# Reading a nanobody's grip on a UrcA family protein

## The target and its site

The target is a UrcA family protein from a Porticoccaceae bacterium, and the stretch used here may be only one domain of it.

Target sequence: MSSLILLMVLPAMSFASSWAPVEEGVAVSGKVHAIKKSKKYRSVEKCRAYAETKSVVVAFTLDANKGTCSTYTSVRSRPAKEGAISQVKG

The binder is a nanobody, a single antibody domain that usually reaches its target through three loops, CDR1, CDR2 and CDR3.

Starting nanobody: QVQLQESGGGLVQAGGSLRLSCAVSGIDVSTALSYWYRQAPGKQRELVAIINTEDLQFYADSAKGRFTISRDNTKNTVYLQMDNLKPEDTAVYYCNARRGGNSYWGQGTQVTVSS

Backbone model:
């Protein structure tokens, strides 16, 4: 009985993802860390990889209209934005 | 009236390639954000790629570095080139165009990748 309860708690806490699921059509409003405009940041994978190199970064927005990968040190809100793809660390 | 029609799907062996087309009428695709989505059985629809009005391309994780979005403004058509296909790419693929706060969808084209 007790070992089943322990297994259910430990795996969930030990192996949680560092990123919440990708949100399409939603941006980040918060304290900006960097804005990257070059082609090498124009995928979710590349923008996220850049964000992961910076421990202070907690979120990013890939904006297809502006062509930017923006990173943030804080999240104030998650506004709807056409052409945005974003993630927050979770 | 705005219409989007996908084509180019079908059955393909793993490792193969397909080129999907999205023929658009009623709007000029050069003035719209154009998207490819896919939906596998039992899964939520997921974004694959975006091409903007300035021909900049953006890729979601599902593209896996193997897919390329493009546009031919003279044919008013958006494409998805799909290379090195895998069974996990099996899905209905949809194009979507967004302009002026409006969203227009095609009916989808089936892609089936056999192992």
């Amino acid at each position: 009985m007790s070992s089943l309860i322990l297994l259910m708690v430990l795996p969930a806490m030990s192996f949680a993802s560092s990123w919440a699921p990708v949100e399409e059509g939603v941006a980040v409003s918060g304290k900006v860390h960097a804005i990257k405009k070059s082609k090498k940041y124009r995928s979710v994978e590349k923008c996220r990889a850049y964000a992961e190199t910076k421990s202070v970064v907690v979120a990013f927005t890939l904006d297809a209209n502006k062509g930017t990968c923006s990173t943030y040190t804080s999240v104030r809100s998650r506004p709807a934005k056409e052409g945005a793809i974003s993630q927050v660390k979770g | 009236q705005v219409q989007l029609q996908e084509s180019g799907g079908g059955l393909v062996q793993a490792g193969g390639s397909l080129r999907l087309s999205c023929a658009v009428s009623g709007i000029d695709v050069s003035t719209a954000l154009s998207y490819w989505y896919r939906q596998a059985p039992g899964k939520q629809r997921e974004l694959v790629a975006i091409i903007n009005t300035e021909d900049l391309q953006f890729y979601a994780d599902s593209a896996k570095g193997r897919f390329t979005i493009s546009r031919d403004n003279t044919k008013n058509t958006v494409y998805l080139q799909m290379d090195n296909l895998k069974p996990e790419d099996t899905a209905v693929y949809y194009c979507n165009a967004r302009r002026g706060g409006n969203s227009y969808w095609g009916q989808g084209t089936q892609v089936t990748v056999s192992s």

Both chains are numbered straight along the sequence, so the nanobody's numbers follow no antibody scheme. Every structure and every outcome below is computed, resting on a model's judgement of the interface and not on a measurement.

The site on the target is mixed in character. Leu62, Ala64 and Ile85 offer non-polar surface, Arg42 and Arg48 carry positive charge, and Glu24 and Glu82 carry negative charge. The exposed backbone around Ala64, Asn65 and Lys66 can also form hydrogen bonds.

The starting nanobody lays CDR2 across much of this. Its Ile50 rests against target Ala64, and its Phe58 touches target Arg42, Leu62, Ala64 and Gly67. The side chain of its Asn52 hydrogen-bonds to the backbone of Ala64, while the backbone of its Tyr59 pairs with that of target Arg42 and Val44. From the framework, nanobody Tyr37 bonds to target Glu24, and Asp61 forms a salt bridge with target Arg48.

## The tip of CDR2 and the base of CDR3

What happens if the nanobody's CDR2 tip changes from acidic to basic by E54R, while R98K swaps one basic residue for another in CDR3? Glu54 has no steady contact with the target, and Arg98 lies against target Glu82. Predicted affinity rises, and both mutations enter the working design. The side chain of Arg54 now hydrogen-bonds to the backbone of target Asn65 and Lys66, and Lys98 stays against Glu82. The new bonds at Arg54 probably help, but the two mutations arrive together, so neither can be given the credit.

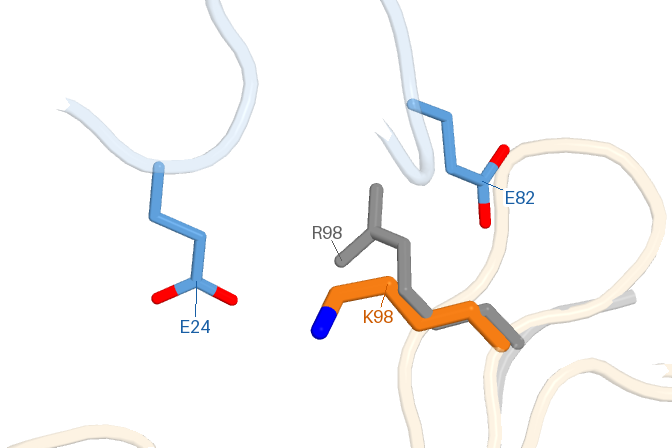
Close-up of R98K near target Glu24 and Glu82, with the old side chain in gray, the new one in orange and the target's residues in blue. Throughout, dashed lines are the polar contacts of just the one model drawn; some don't hold up in repeat predictions, and the text doesn't count them.

## The middle of CDR2

Can the nanobody's Ile50 and Asn52 both be exchanged, through I50T and N52H? In the working design Ile50 sits against target Ala64 and Ile85, and the side chain of Asn52 bonds to the backbone of Ala64. The pair is predicted to be badly damaging, and the working design stays as it was. The model settles on no reliable pose, so there are no new contacts to read. One likely factor is that Thr50 is more polar than Ile50 and suits the non-polar Ala64 and Ile85 less well.

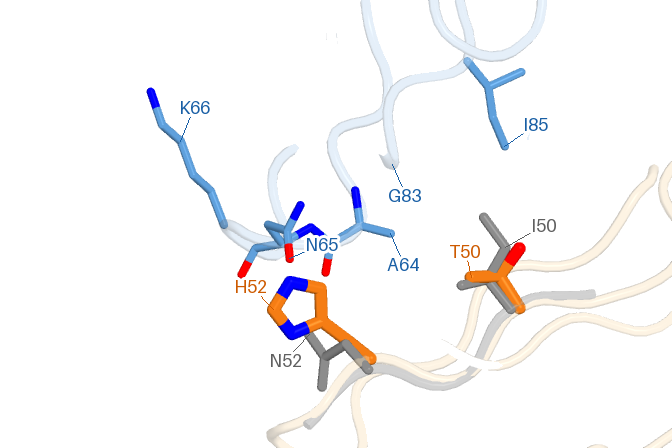
Close-up of N52H and I50T, with the variant laid onto the earlier design's pose, near target Ala64, Asn65, Lys66, Gly83 and Ile85.

What if I50T is paired with Y59K instead? Ile50 has the same two non-polar neighbors, while Tyr59 pairs backbone to backbone with target Arg42 and Val44 and rests on Ser43. Predicted affinity falls steeply, and the mutations are dropped. Again the model offers no dependable placement. Lys59 would bring a positive charge near target Arg42, which may add repulsion, though I50T could equally be responsible.

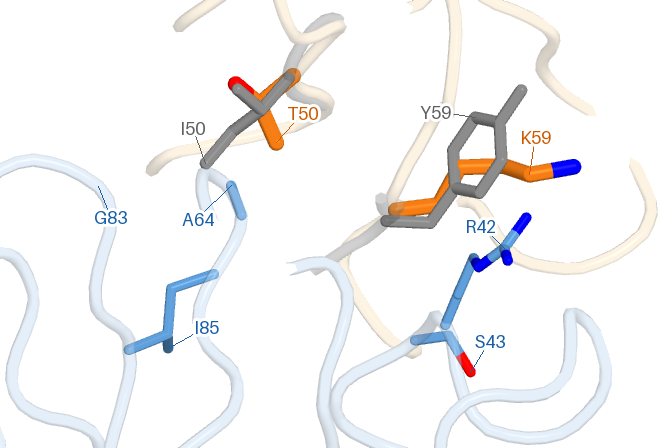
Close-up of Y59K and I50T, with the variant laid onto the earlier design's pose, near target Arg42, Ser43, Ala64, Gly83 and Ile85.

How much does the bulk of these side chains matter? I50S and F58A trim two of them at once: Ile50, against target Ala64 and Ile85, and Phe58, against Arg42, Leu62, Ala64 and Gly67. This variant is a far poorer predicted binder, so the working design is unchanged. The nanobody is now modelled in a different pose, where Ser50 only grazes target Gly25, Val26 and Ala80, and Ala58 leans on Val26 and Ala80. The likely reason is that too little non-polar surface remains to hold the original arrangement.

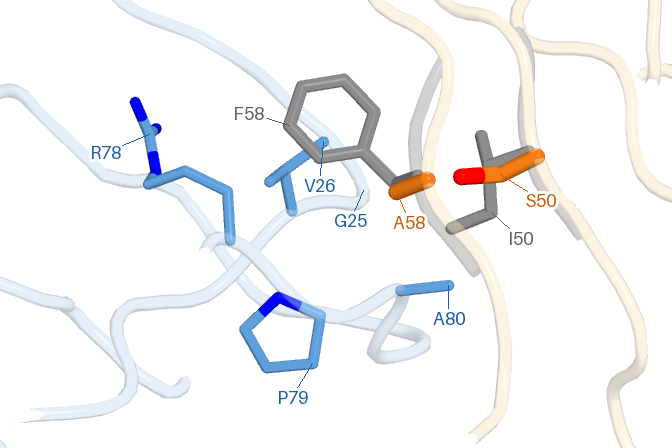
Close-up of F58A and I50S, with the old binder laid onto the new pose, near target Gly25, Val26, Arg78, Pro79 and Ala80.

Would rearranging the non-polar side chains work better than removing them? I50F puts an aromatic ring at position 50, F58I takes one away from position 58, and R54L replaces the arginine that bonds to the backbone of target Asn65 and Lys66. Ile50 and Phe58 start from the contacts just described. A large predicted loss follows, and none of the three is kept. No trustworthy pose emerges. Leu54 has no side-chain group able to hydrogen-bond, which may be part of the cost, but the three effects cannot be separated.

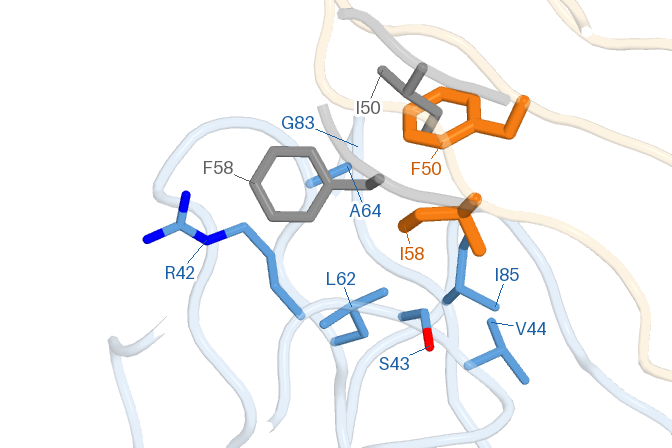
Close-up of F58I and I50F near target Arg42, Ser43, Val44, Leu62, Ala64, Gly83 and Ile85.

Could an acidic residue facing target Arg42 be useful? L56D places one where Leu56 touches that arginine, and I50Y comes with it, replacing the isoleucine beside Ala64 and Ile85. Predicted affinity is much lower, and the working design carries on without them. The model cannot place this variant with confidence, so any attraction between Asp56 and Arg42 goes unseen. Tyr50 is larger and more polar than Ile50 and may fit poorly there.

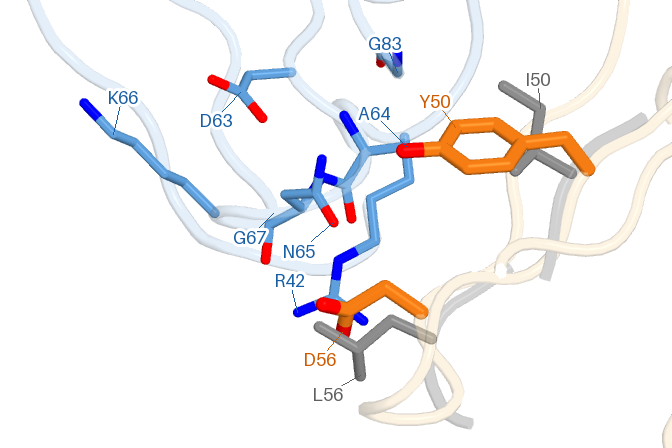
Close-up of I50Y and L56D, with the variant laid onto the earlier design's pose, near target Arg42, Asp63, Ala64, Asn65, Lys66, Gly67 and Gly83.

## The edge of CDR2 and the far side of CDR3

What does a gentler change at position 56 do? L56M trades one non-polar side chain for another against target Arg42, and N102A shortens a CDR3 residue that has no steady contact with the target. The pair is predicted to be advantageous, and both mutations join the working design. Met56 keeps the contact with Arg42, and Ala102 still touches nothing steadily. These contacts do not explain the gain, nor do they show which mutation brings it.

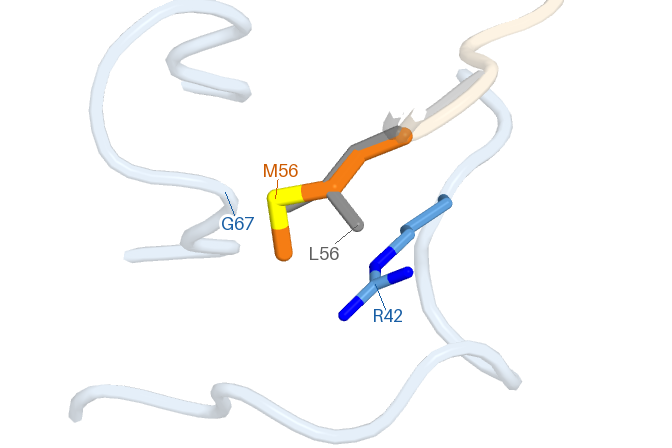
Close-up of L56M near target Arg42 and Gly67.

## Where the three loops meet the target

Can larger side chains serve at several points together? L33F alters a CDR1 leucine resting on target Asn65, R54W replaces the arginine bonded to the backbone of Asn65 and Lys66, and Y59R alters the residue whose backbone pairs with Arg42 and Val44. The combination is predicted to be severely damaging, and the working design holds. No firm pose is found. As with lysine at this position, Arg59 would set a positive charge near target Arg42, a possible source of trouble.

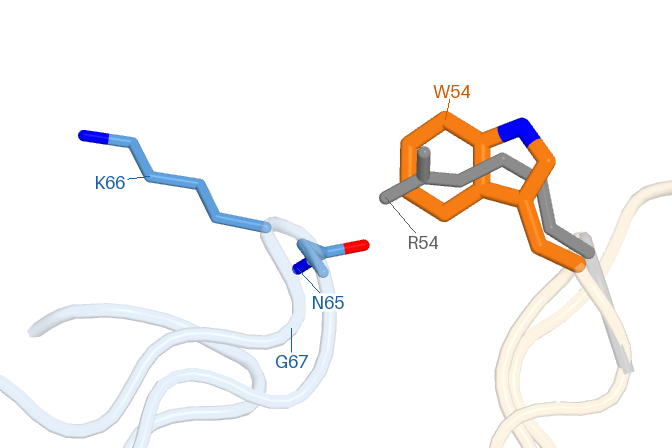
Close-up of R54W, with the variant laid onto the earlier design's pose, near target Asn65, Lys66 and Gly67.

Does a larger aromatic ring suit position 58? F58W tests one where Phe58 meets target Arg42, Leu62, Ala64 and Gly67. With it come L33N, at the residue resting on Asn65, and K98M, at the lysine that now forms a salt bridge with target Glu82. Predicted affinity drops far below that of the working design, which remains in place. The variant has no well-defined pose. Met98 is uncharged and cannot keep the salt bridge, a plausible part of the loss.

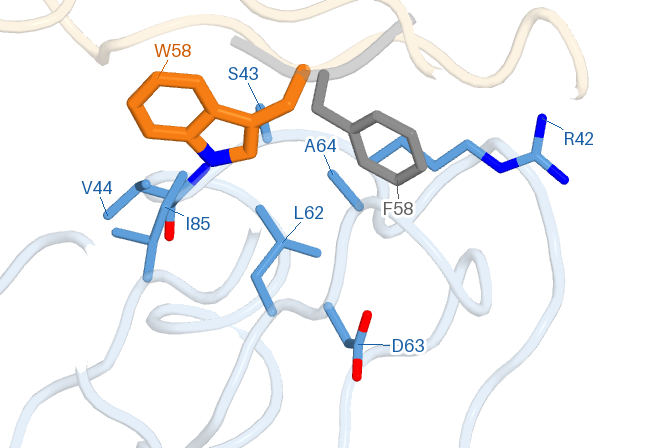
Close-up of F58W, with the variant laid onto the earlier design's pose, near target Arg42, Ser43, Val44, Leu62, Asp63, Ala64 and Ile85.

What if the same region turns strongly polar? L33N and Y35N alter two CDR1 residues, one resting on target Asn65 and the other hydrogen-bonded to Glu82, while F58D puts an acid in place of the phenylalanine among Arg42, Leu62, Ala64 and Gly67. This is a much poorer predicted binder, and nothing is carried forward. Its contacts cannot be read, for want of a credible pose. Asp58 may find a partner in Arg42, but a charged side chain is a poor match for Leu62 and Ala64.

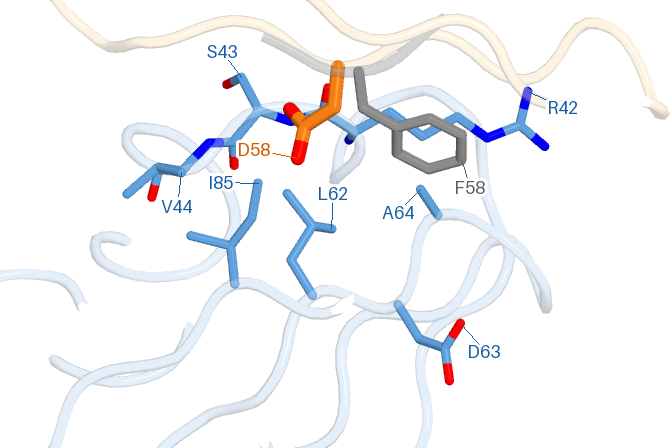
Close-up of F58D, with the variant laid onto the earlier design's pose, near target Arg42, Ser43, Val44, Leu62, Asp63, Ala64 and Ile85.

Is being non-polar enough at position 58? F58L keeps that character but removes the aromatic ring from its place by Arg42, Leu62, Ala64 and Gly67. N52L, alongside it, replaces the asparagine whose side chain bonds to the backbone of target Ala64. The result is a heavy predicted loss, and the working design is retained. Once more the modelled placement is too uncertain to interpret. Leu52 cannot make the side-chain hydrogen bond that Asn52 makes, which probably contributes.

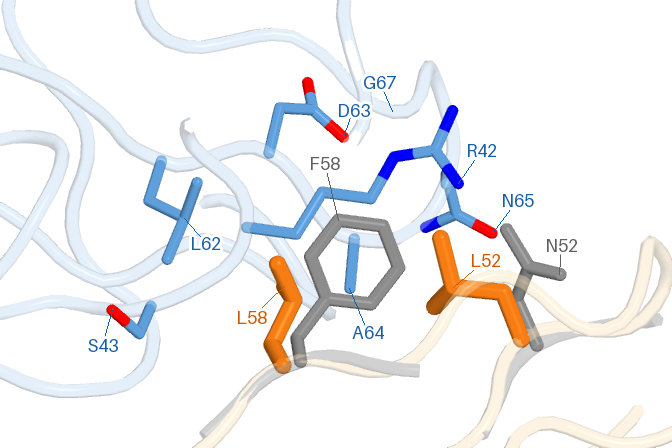
Close-up of F58L and N52L, with the variant laid onto the earlier design's pose, near target Arg42, Ser43, Leu62, Asp63, Ala64, Asn65 and Gly67.

How does the interface respond to three modest reductions or reshapings? L33I alters the leucine on target Asn65, F58V shrinks the phenylalanine among Arg42, Leu62, Ala64 and Gly67, and K98S removes the lysine paired with Glu82. Predicted affinity falls by a wide margin, so all three are set aside. Here the model does give contacts, in a shifted pose. Ile33 touches Asn65 and Glu82, Val58 keeps Arg42 and Ala64 but loses Leu62 and Gly67, and Ser98 just brushes Glu82. Elsewhere, nanobody Leu47 loses target Glu24 and Ile85, and nanobody Asp61 gains a bond to Ser43 but comes close to the like-charged Glu45. The smaller Val58 and the missing salt bridge both fit the loss, without showing how much each matters.

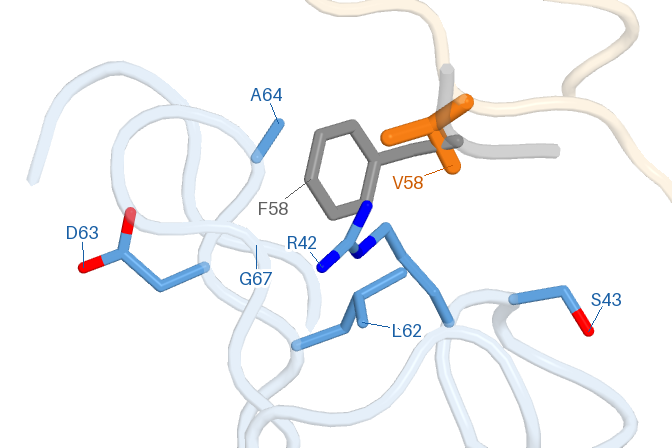
Close-up of F58V near target Arg42, Ser43, Leu62, Asp63, Ala64 and Gly67.

Can neighboring CDR2 residues compensate for one another? F58W enlarges the ring by Arg42, Leu62, Ala64 and Gly67, Y59T shortens the residue whose backbone pairs with target Arg42 and Val44, and R54H replaces the arginine bonded to the backbone of Asn65 and Lys66. The trio is predicted to be highly damaging, and the working design does not change. No clear pose supports it. Thr59 carries no charge, so repulsion from Arg42 cannot be the whole story at position 59; the loss of tyrosine's large aromatic side chain may count too.

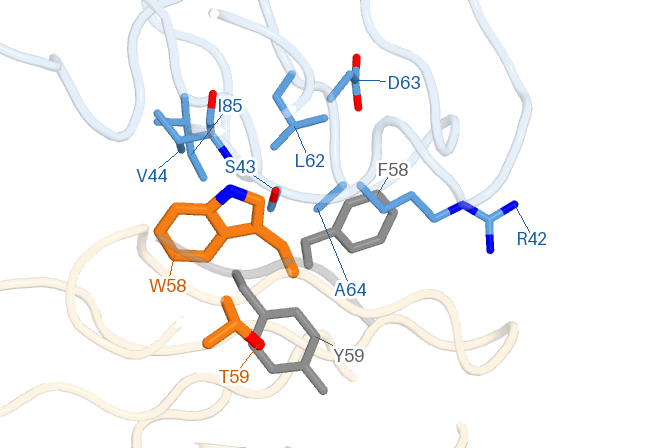
Close-up of F58W and Y59T, with the variant laid onto the earlier design's pose, near target Arg42, Ser43, Val44, Leu62, Asp63, Ala64 and Ile85.

## The start of CDR1 and the rim of CDR2

Do residues with little or no contact matter? D28T and V29S alter two CDR1 positions that have no steady contact with the target, and Q57A shortens a CDR2 residue that only skims target Arg42. Predicted affinity is higher, and the working design takes up all three. The mutated positions touch no more than before, but nanobody Tyr35, itself unchanged, now also hydrogen-bonds to the backbone of target Gly83. That bond may help, though the contacts do not show how the mutations lead to it or which one matters.

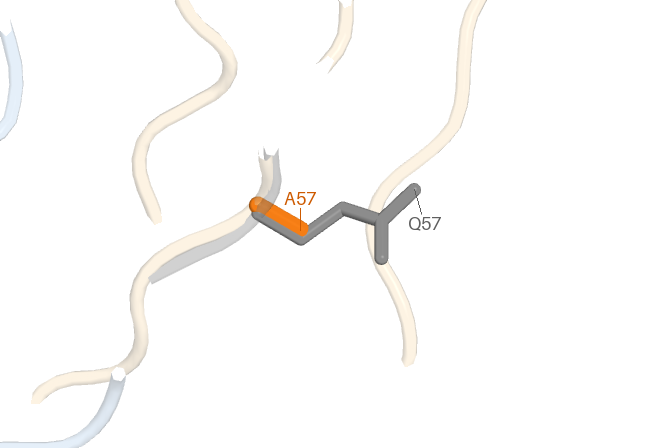
Close-up of Q57A, where no target residue is close enough to be drawn.

## Phe58 and its partners

Could a small polar residue at position 58 be offset by an aromatic one in CDR3? F58T replaces the phenylalanine touching target Arg42, Leu62, Ala64 and Gly67, and K98Y replaces the lysine in the salt bridge with Glu82. The exchange is predicted to be very costly, and the working design stands. The model gives no pose worth reading. Tyr98 lacks the positive charge that Lys98 offers Glu82, a likely weakness.

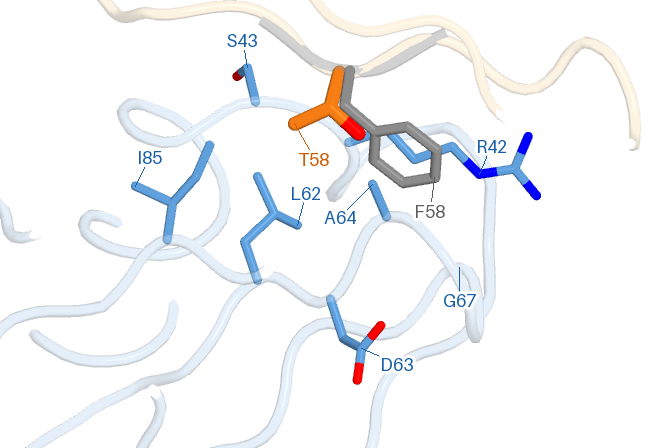
Close-up of F58T, with the variant laid onto the earlier design's pose, near target Arg42, Ser43, Leu62, Asp63, Ala64, Gly67 and Ile85.

And if polar and non-polar residues trade places? L33T and F58S make two contact points more polar, the first against target Asn65 and Glu82, the second against Arg42, Leu62, Ala64 and Gly67. N52I does the reverse, where Asn52 bonds to the backbone of Ala64. Predicted affinity is drastically lower, and the mutations are rejected. No stable arrangement is modelled. Ser58 offers far less non-polar surface than Phe58, and Ile52 cannot replace the asparagine's side-chain bond, so the chemistry is mismatched in both directions.

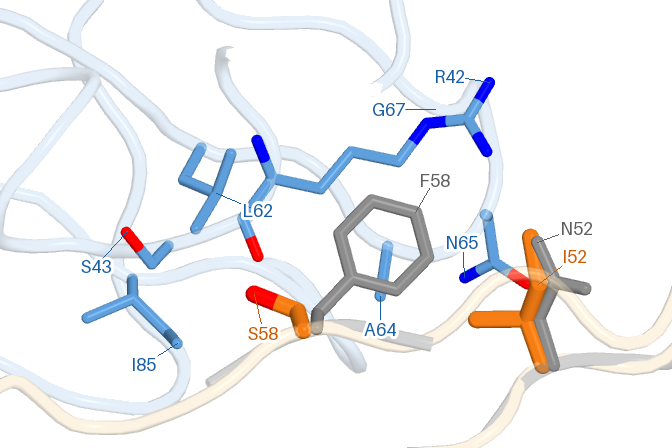
Close-up of F58S and N52I, with the variant laid onto the earlier design's pose, near target Arg42, Ser43, Leu62, Ala64, Asn65, Gly67 and Ile85.

The best design is therefore the one completed by D28T, V29S and Q57A, which also carries E54R, R98K, L56M and N102A. Its predicted affinity is far higher than that of the starting nanobody.

Final nanobody: QVQLQESGGGLVQAGGSLRLSCAVSGITSSTALSYWYRQAPGKQRELVAIINTRDMAFYADSAKGRFTISRDNTKNTVYLQMDNLKPEDTAVYYCNAKRGGASYWGQGTQVTVSS

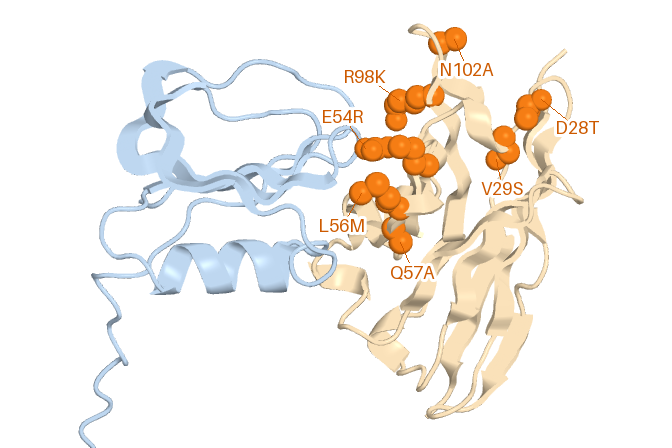
The whole final complex, with the target in pale blue, the binder in pale orange and the side chains that differ from the start as orange spheres.

## What this target wants from a binder

The predictions favor a CDR2 that keeps its central contacts. At position 58 they favor phenylalanine, against target Arg42, Leu62, Ala64 and Gly67: smaller, polar, acidic and larger aromatic replacements all appear in much poorer predicted binders. At position 50 they favor isoleucine, beside Ala64 and, in some models, Ile85; threonine, serine, phenylalanine and tyrosine all accompany large predicted losses. Every one of these changes came with others, so the cost of any single one is unknown.

Hydrogen bonds to the target's backbone come next. Asn52 reaches Ala64 and Arg54 reaches Asn65, and no replacement tried for either residue of the working design appears in a better predicted binder. Tyr59 is also best kept, since lysine, arginine and threonine there all belong to failed combinations.

Facing target Glu82, the predictions favor a positive charge at position 98, with Tyr35 bonding nearby and Leu33 kept as a non-polar neighbor. At position 56, methionine against Arg42 is compatible with a predicted gain, while aspartate appears only in a loss. Framework residues Tyr37, Leu47 and Asp61 also hold contacts, but they were never varied, so their importance is only inferred.

What to avoid, then, is changing several central contacts together. The predicted gains came from adding a contact at the CDR2 tip, or from modest changes at the edges that left the core in place.